# Substitutions in a minibinder against Laribacter NusB

The target was the transcription antitermination protein NusB from Laribacter: MKTPRRRAREFAVQGIYQWQLNALTPATIEKNLRDNEQFAKADEALFRTLLYGVLNDPVRIESAIASHFERAPEDVSPVERAVLLMAAFELTQQAETPLAVIINEAIEIAKTFGGAEGHRFVNGVLDKYAAEVRPEEFEAVRSHRRNKRPAADKPVATDKPAAAE

The starting design was this 82-residue minibinder: GKAELDRFFKENIRSPLAKMLYFTFNYMLKNFQAEAEPDPARLRRIVEQILKDMRPHLTEANYEELARLIREEMEEVIRAAQ

Backbone model:
Amino acid sequence: MKTPRRRAREFAVQGIYQWQLNALTPATIEKNLRDNEQFAKADEALFRTLLYGVLNDPVRIESAIASHFERAPEDVSPVERAVLLMAAFELTQQAETPLAVIINEAIEIAKTFGGAEGHRFVNGVLDKYAAEVRPEEFEAVRSHRRNKRPAADKPVATDKPAAAE
Amino acid sequence: GKAELDRFFKENIRSPLAKMLYFTFNYMLKNFQAEAEPDPARLRRIVEQILKDMRPHLTEANYEELARLIREEMEEVIRAAQ
């Protein structure tokens, strides 16, 4: 069962998607989304914070993360862009929401809506941006994960080209 | 018509992304019908972007039929607005 906060984020992504397609006002977008029977299950305050916060200046948010895209702009889908704008807003404007929560929520929503390639792209962009805008928290999260990582780990296997030998 | 489109979608489409995008399509039509100065070229561009975003999440057969039905409904809505 999805939490009210996950639902709020999913609705915010839907609203940012609508804005990209038709440049509707945030009020019209909210009205559209409230017609959905499942909207009552969402955390309304979080939804409004995310939607209105992103749509206040989405170009500024995108400019702040664009250097991390490693794709041509036309190759970033409107769904991926919506997730990125929302998560980038949270990383800089929602200090009380832990970094790990913001990134995990964004990745899970990208898996739901964007498929396998989309969530990897979203993760790559947000890791770089989180390190930039929350460096102390990013380091703390990375340190904590190293200290808890099981001994059976990733390979030290050398990367060899696919040599036919 | 719309009833045929809704039935096809309900019976054949399971993707969470496609469901979100179908919801969005319906709101774009509703918003177009409510606009004081509707812009058919803009609506067509929006619908094609929605279909492009759906496509990787559908079987080829489902995509082809859904796209046909969506475009028919869009054109009917555009025609009614002229």

The site was mostly helical. Binder helix 2 ran from target T112 and F113, past Q14 and Y17, to N32, D35 and N36, while helix 3 lay against target Y17, L21, N22 and P78.

All structures and effects on binding here were computed, with no experiment behind them. Each step modified the best design so far, called the reference, and was compared with it.

## The contacts along helices 2 and 3

Following N31L and R42K, the complex showed improved predicted binding. On helix 2, N31 had only grazed target L24, T28 and N32, whereas leucine settled against L24, a plausible hydrophobic match. On helix 3, lysine kept arginine's hydrogen bond to the target N22 side chain but lost its backbone bond and packing there. Binder F23 and Y27 also gained contacts, so the credit could not be assigned. This pair became the reference.

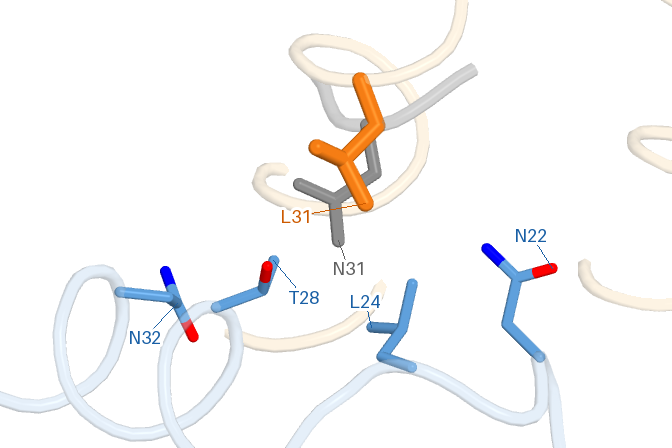
N31L near target L24, T28 and N32, with the old side chain gray, the new one orange and target residues blue. These views use one predicted model apiece and draw its polar contacts as dashes; a bond that most other predictions lack is treated as absent in the text.

The next step introduced M20R and R55S, and the modelled grip loosened greatly. M20 on helix 2 had rested on target Q14 and F113, while R55 on helix 3 had no steady contact. The variant could not be placed reliably, so its contacts were unknown. Burying a charge beside F113 was a likely but unproven cause. Neither substitution was kept.

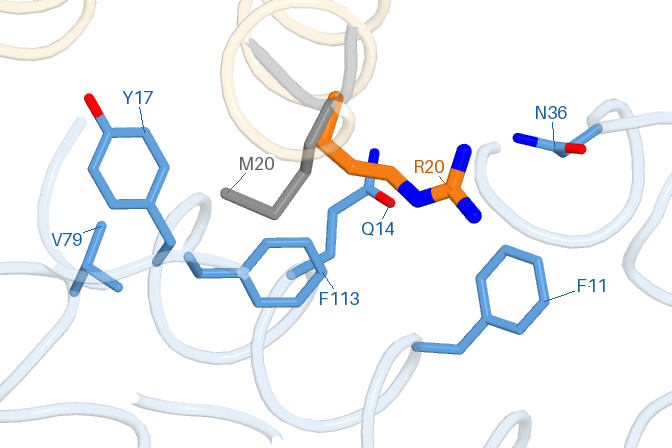
M20R laid onto the earlier design's pose, near target Q14, Y17 and F113.

Predicted binding after P16L and L21E was far worse than that of the reference, which stayed in place. On helix 2, proline had touched target T112 and F113, but leucine reached only T112. Glutamate at binder 21 still lay against target Y17 and added a hydrogen bond to it, while binder I46 lost target L21. That bond may not have repaid the cost of stripping water from a carboxylate.

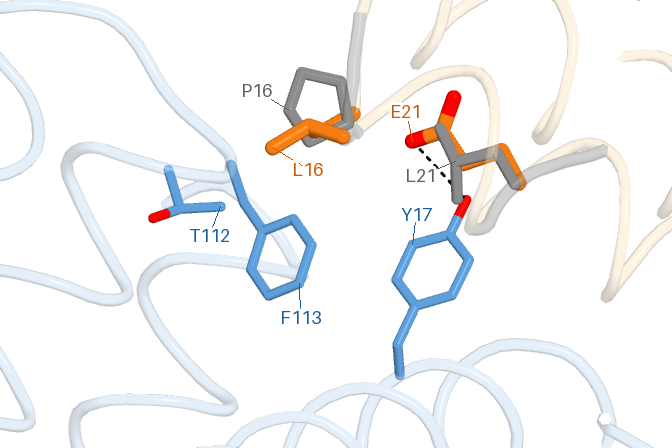
P16L and L21E beside target Y17, T112 and F113.

With F23L and Q49R, the complex showed impaired predicted binding, and both were dropped. The F23 ring on helix 2 had covered target N32, L33, D35 and N36, whereas the smaller leucine merely brushed Q14 and N36. Arginine on helix 3 kept glutamine's contact with target L21 and added P78, leaving the missing ring as the likelier culprit.

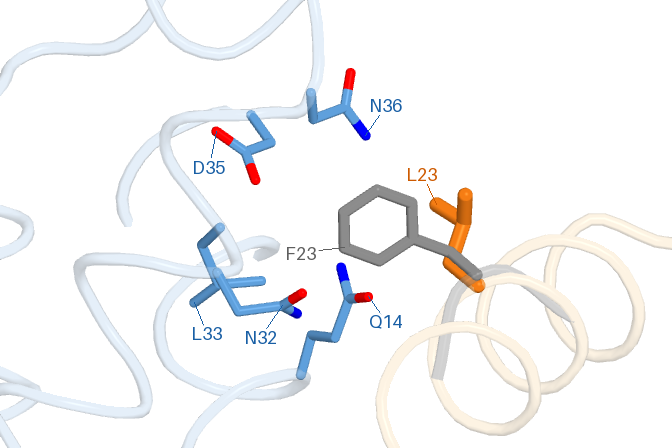
F23L among target Q14, N32, L33, D35 and N36.

K42N alone left the modelled grip about as it was. Asparagine hydrogen-bonded to target N22 as lysine had, and binder R45 gained a bond to the backbone of target L21. A positive charge therefore seemed dispensable at this position. The reference kept K42.

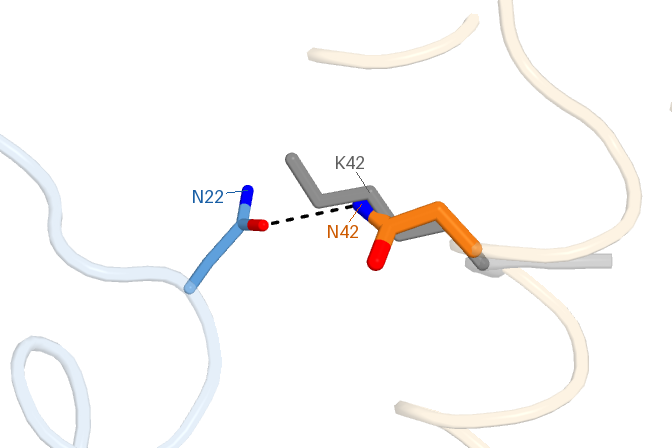
K42N next to target N22.

Binding after F23M and H57F was predicted to be far worse than that of the reference, and the pair was discarded. Like leucine, methionine gave up the broad contact of F23 and only skimmed target Q14 and N36. On helix 3, phenylalanine touched target G114 and G115, where histidine had touched G114. It could not hydrogen-bond to that loop's backbone as histidine can, so either substitution might have hurt.

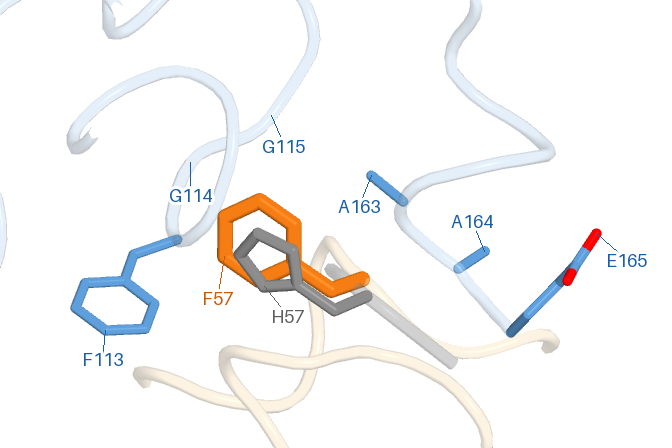
H57F beside target F113, G114 and G115.

Following L17V and D53F, predicted binding was severely impaired, and neither was retained. L17 on helix 2 had leaned on target F113, and D53 on helix 3 had both touched and hydrogen-bonded to target Y17. No dependable pose emerged for the variant. Phenylalanine could not have supplied that bond, though valine's poor fit in helices might also have mattered.

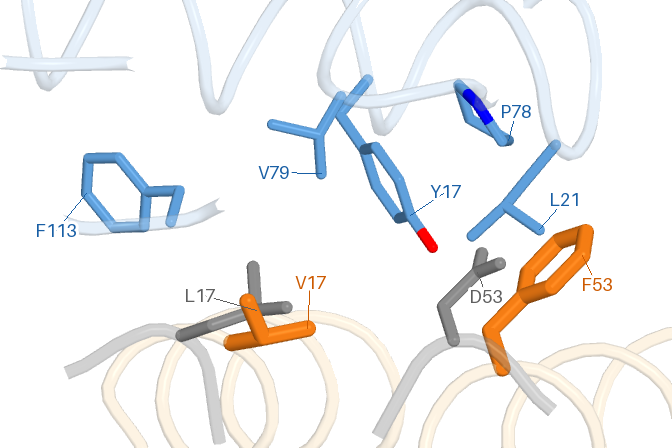
D53F and L17V near target Y17, P78, V79 and F113.

## Helix 2, from target N32 to T112

The binder was then altered by Y27Q and L31N, which tightened its predicted grip. Tyrosine had lain against target Q18 and N32 and bonded to the T28 backbone. Glutamine stayed on N32 and hydrogen-bonded to target D35, so a slimmer amide may have suited this polar patch. Position 31 returned to asparagine and its glancing contacts, while binder M28 shifted from target N22 to L24. Both substitutions entered the reference, which showed that L31 was not essential.

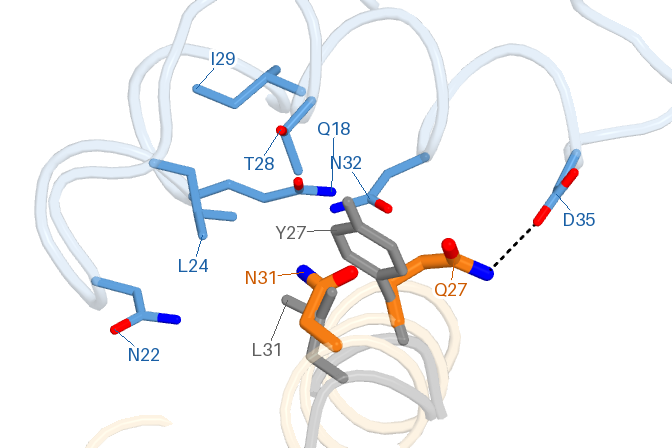
Y27Q and L31N around target L24, T28, N32 and D35.

Computed binding after M20V and Q27I fell far below that of the reference, so neither was adopted. Valine still touched target Q14 and F113, though it probably filled the space less well than methionine. Isoleucine stayed on target N32 but could not bond to D35, and binder F23 lost N32. Both new side chains were also beta-branched, which may have strained helix 2.

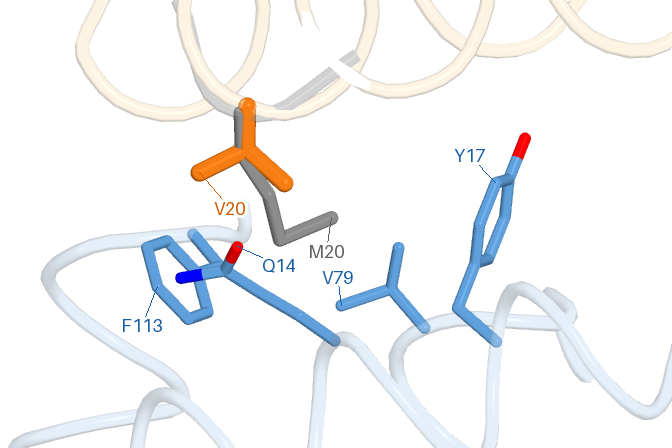
M20V among target Q14, Y17, V79 and F113.

Following L17G alone, the complex showed improved predicted binding. Leucine had packed against target V79 and F113, whereas glycine formed a backbone-to-backbone hydrogen bond with target T112. Binder Q49 gained target P78, P56 gained G115 and M28 returned from L24 to N22, although D53 lost P78. Glycine usually destabilizes a helix, but here removing the side chain seemed to let the backbones approach more closely. G17 joined the reference.

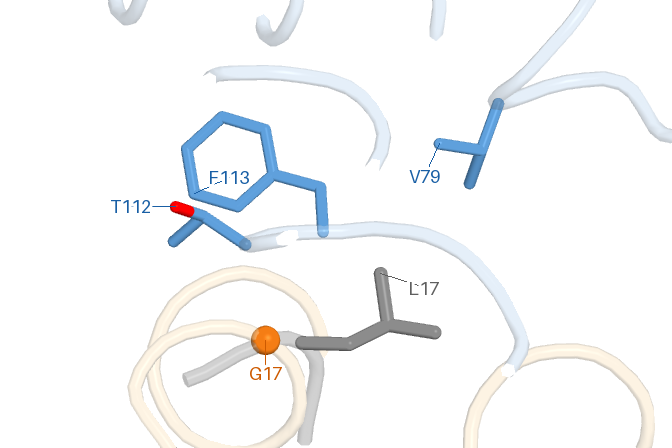
L17G beside target V79, T112 and F113.

With F23L and Q27H, the modelled grip stayed roughly the same. Leucine again made only faint contact with target Q14 and N36, in place of the ring's broad coverage. Glutamine had by now only been resting on target N32, and histidine added hydrogen bonds to Q18 and the N32 backbone. These may have offset the lost ring, although neither substitution was tested alone. The reference was unchanged.

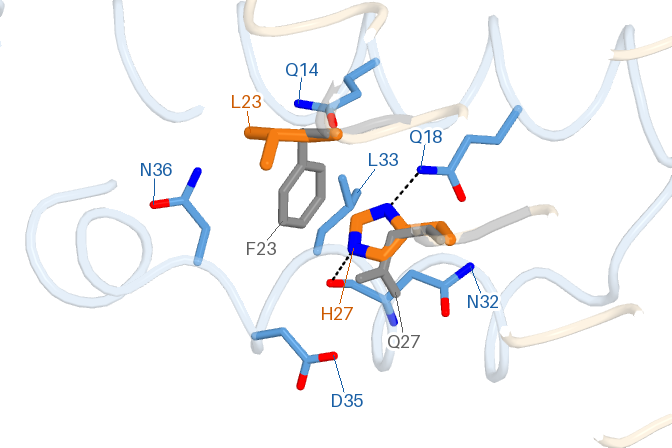
F23L and Q27H near target Q18, N32, D35 and N36.

## Around target Y17

Predicted binding after F23L and D53Y was far worse than that of the reference, and both were rejected. Leucine showed the same sparse contacts as before. Tyrosine abandoned target Y17, including aspartate's hydrogen bond, and lay against S77 and P78. Binder M28, Q49 and P56 lost contacts too, suggesting that the bulky ring had disturbed how the binder sat.

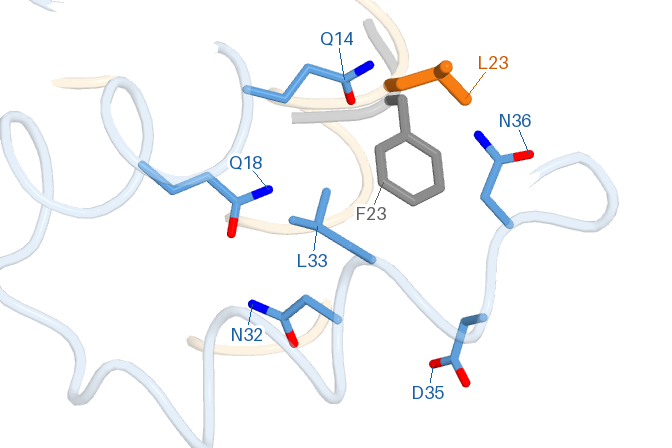
F23L with target Q14, N32, L33, D35 and N36.

Following E35D and D53L, predicted binding was heavily impaired, and the reference stood. Binder position 35, in a loop, had no steady target contact with either side chain. Leucine at 53 touched target Y17 and P78 but could not accept a hydrogen bond from the tyrosine hydroxyl. Binder N31 also lost a bond to target N32, and Q49 and P56 lost their contacts with P78 and G115. This pointed to D53L as the main cause.

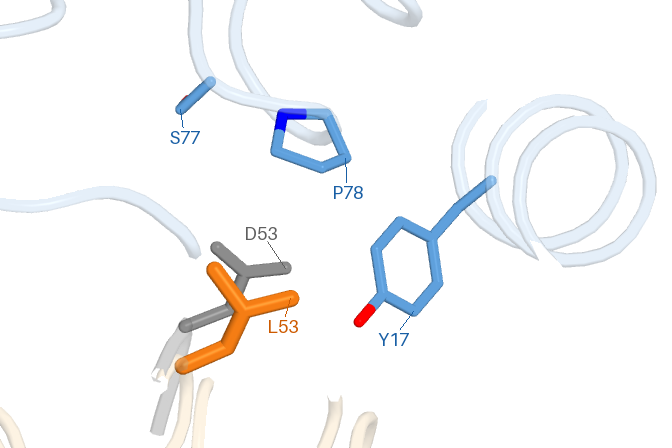
D53L beside target Y17, S77 and P78.

T24L, on helix 2, loosened the predicted grip and was not kept. Threonine had rested on target Y17, and leucine reached Q18 as well. However, the hydrogen bonds from binder G17 to target T112 and from binder N31 to target N32 disappeared. The extra contact apparently came at the price of shifting the helix.

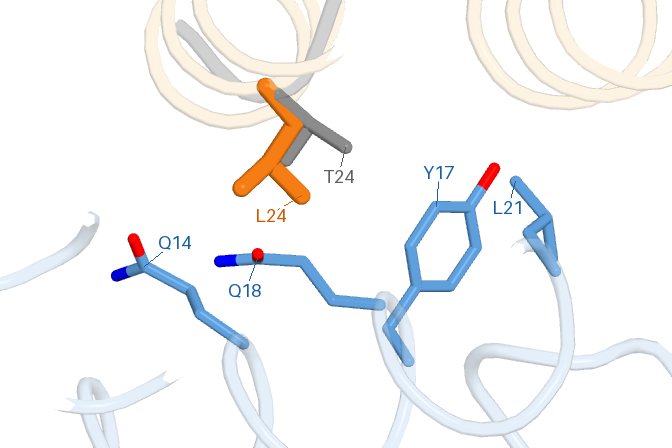
T24L near target Q14, Y17, Q18 and L21.

Binding after M20L and T24V was computed to be worse than that of the reference, so these were dropped too. Leucine at 20 kept methionine's partners, target Q14 and F113. Valine at 24 added target Q18 to Y17, and the same G17 and N31 bonds vanished. Since valine is about the size of threonine, bulk alone seemed an incomplete explanation. The lost hydroxyl or M20L could have contributed.

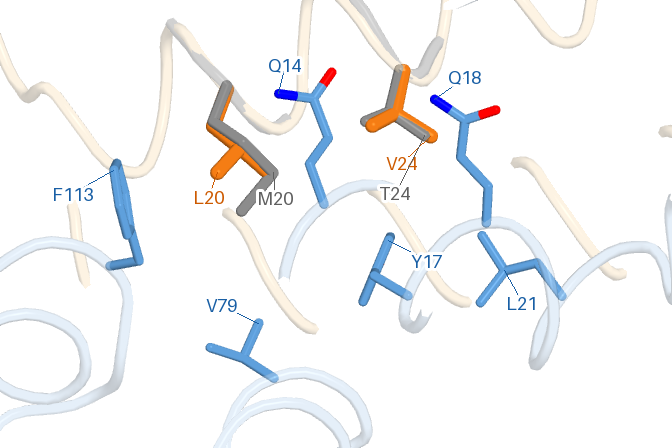
T24V and M20L near target Q14, Y17, Q18 and F113.

## The whole interface

The best design carried L17G, Y27Q and R42K. It had a confidently modelled interface and far better predicted binding than the start.

Its sequence was: GKAELDRFFKENIRSPGAKMLYFTFNQMLKNFQAEAEPDPAKLRRIVEQILKDMRPHLTEANYEELARLIREEMEEVIRAAQ

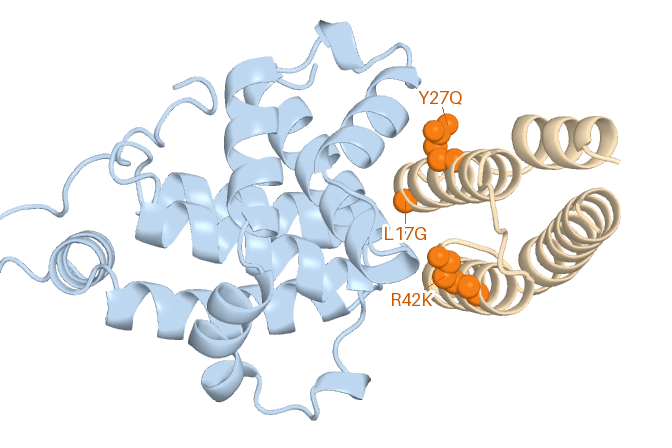
The final complex, with the target pale blue, the binder pale orange and side chains that differ from the start as orange spheres.

The predictions favored glycine at binder 17, where the backbone could bond to target T112, and a flexible methionine at 20 against target Q14 and F113. Around target Y17, they favored hydrophobic L21, small polar T24 and a hydrogen-bonding aspartate at 53. Near target N32 to N36, they favored the F23 ring and a polar residue at 27, alongside the retained salt bridge from binder K30 to target D35. Lysine and asparagine at 42 served about equally as partners for target N22.

The predictions argued against leucine at 24. With less certainty, because the substitutions came in pairs, they also disfavored charges at 20 or 21, aliphatic replacements at 24 or 27, hydrophobic or aromatic residues at 53, and removing the ring at 23 without a compensating contact nearby.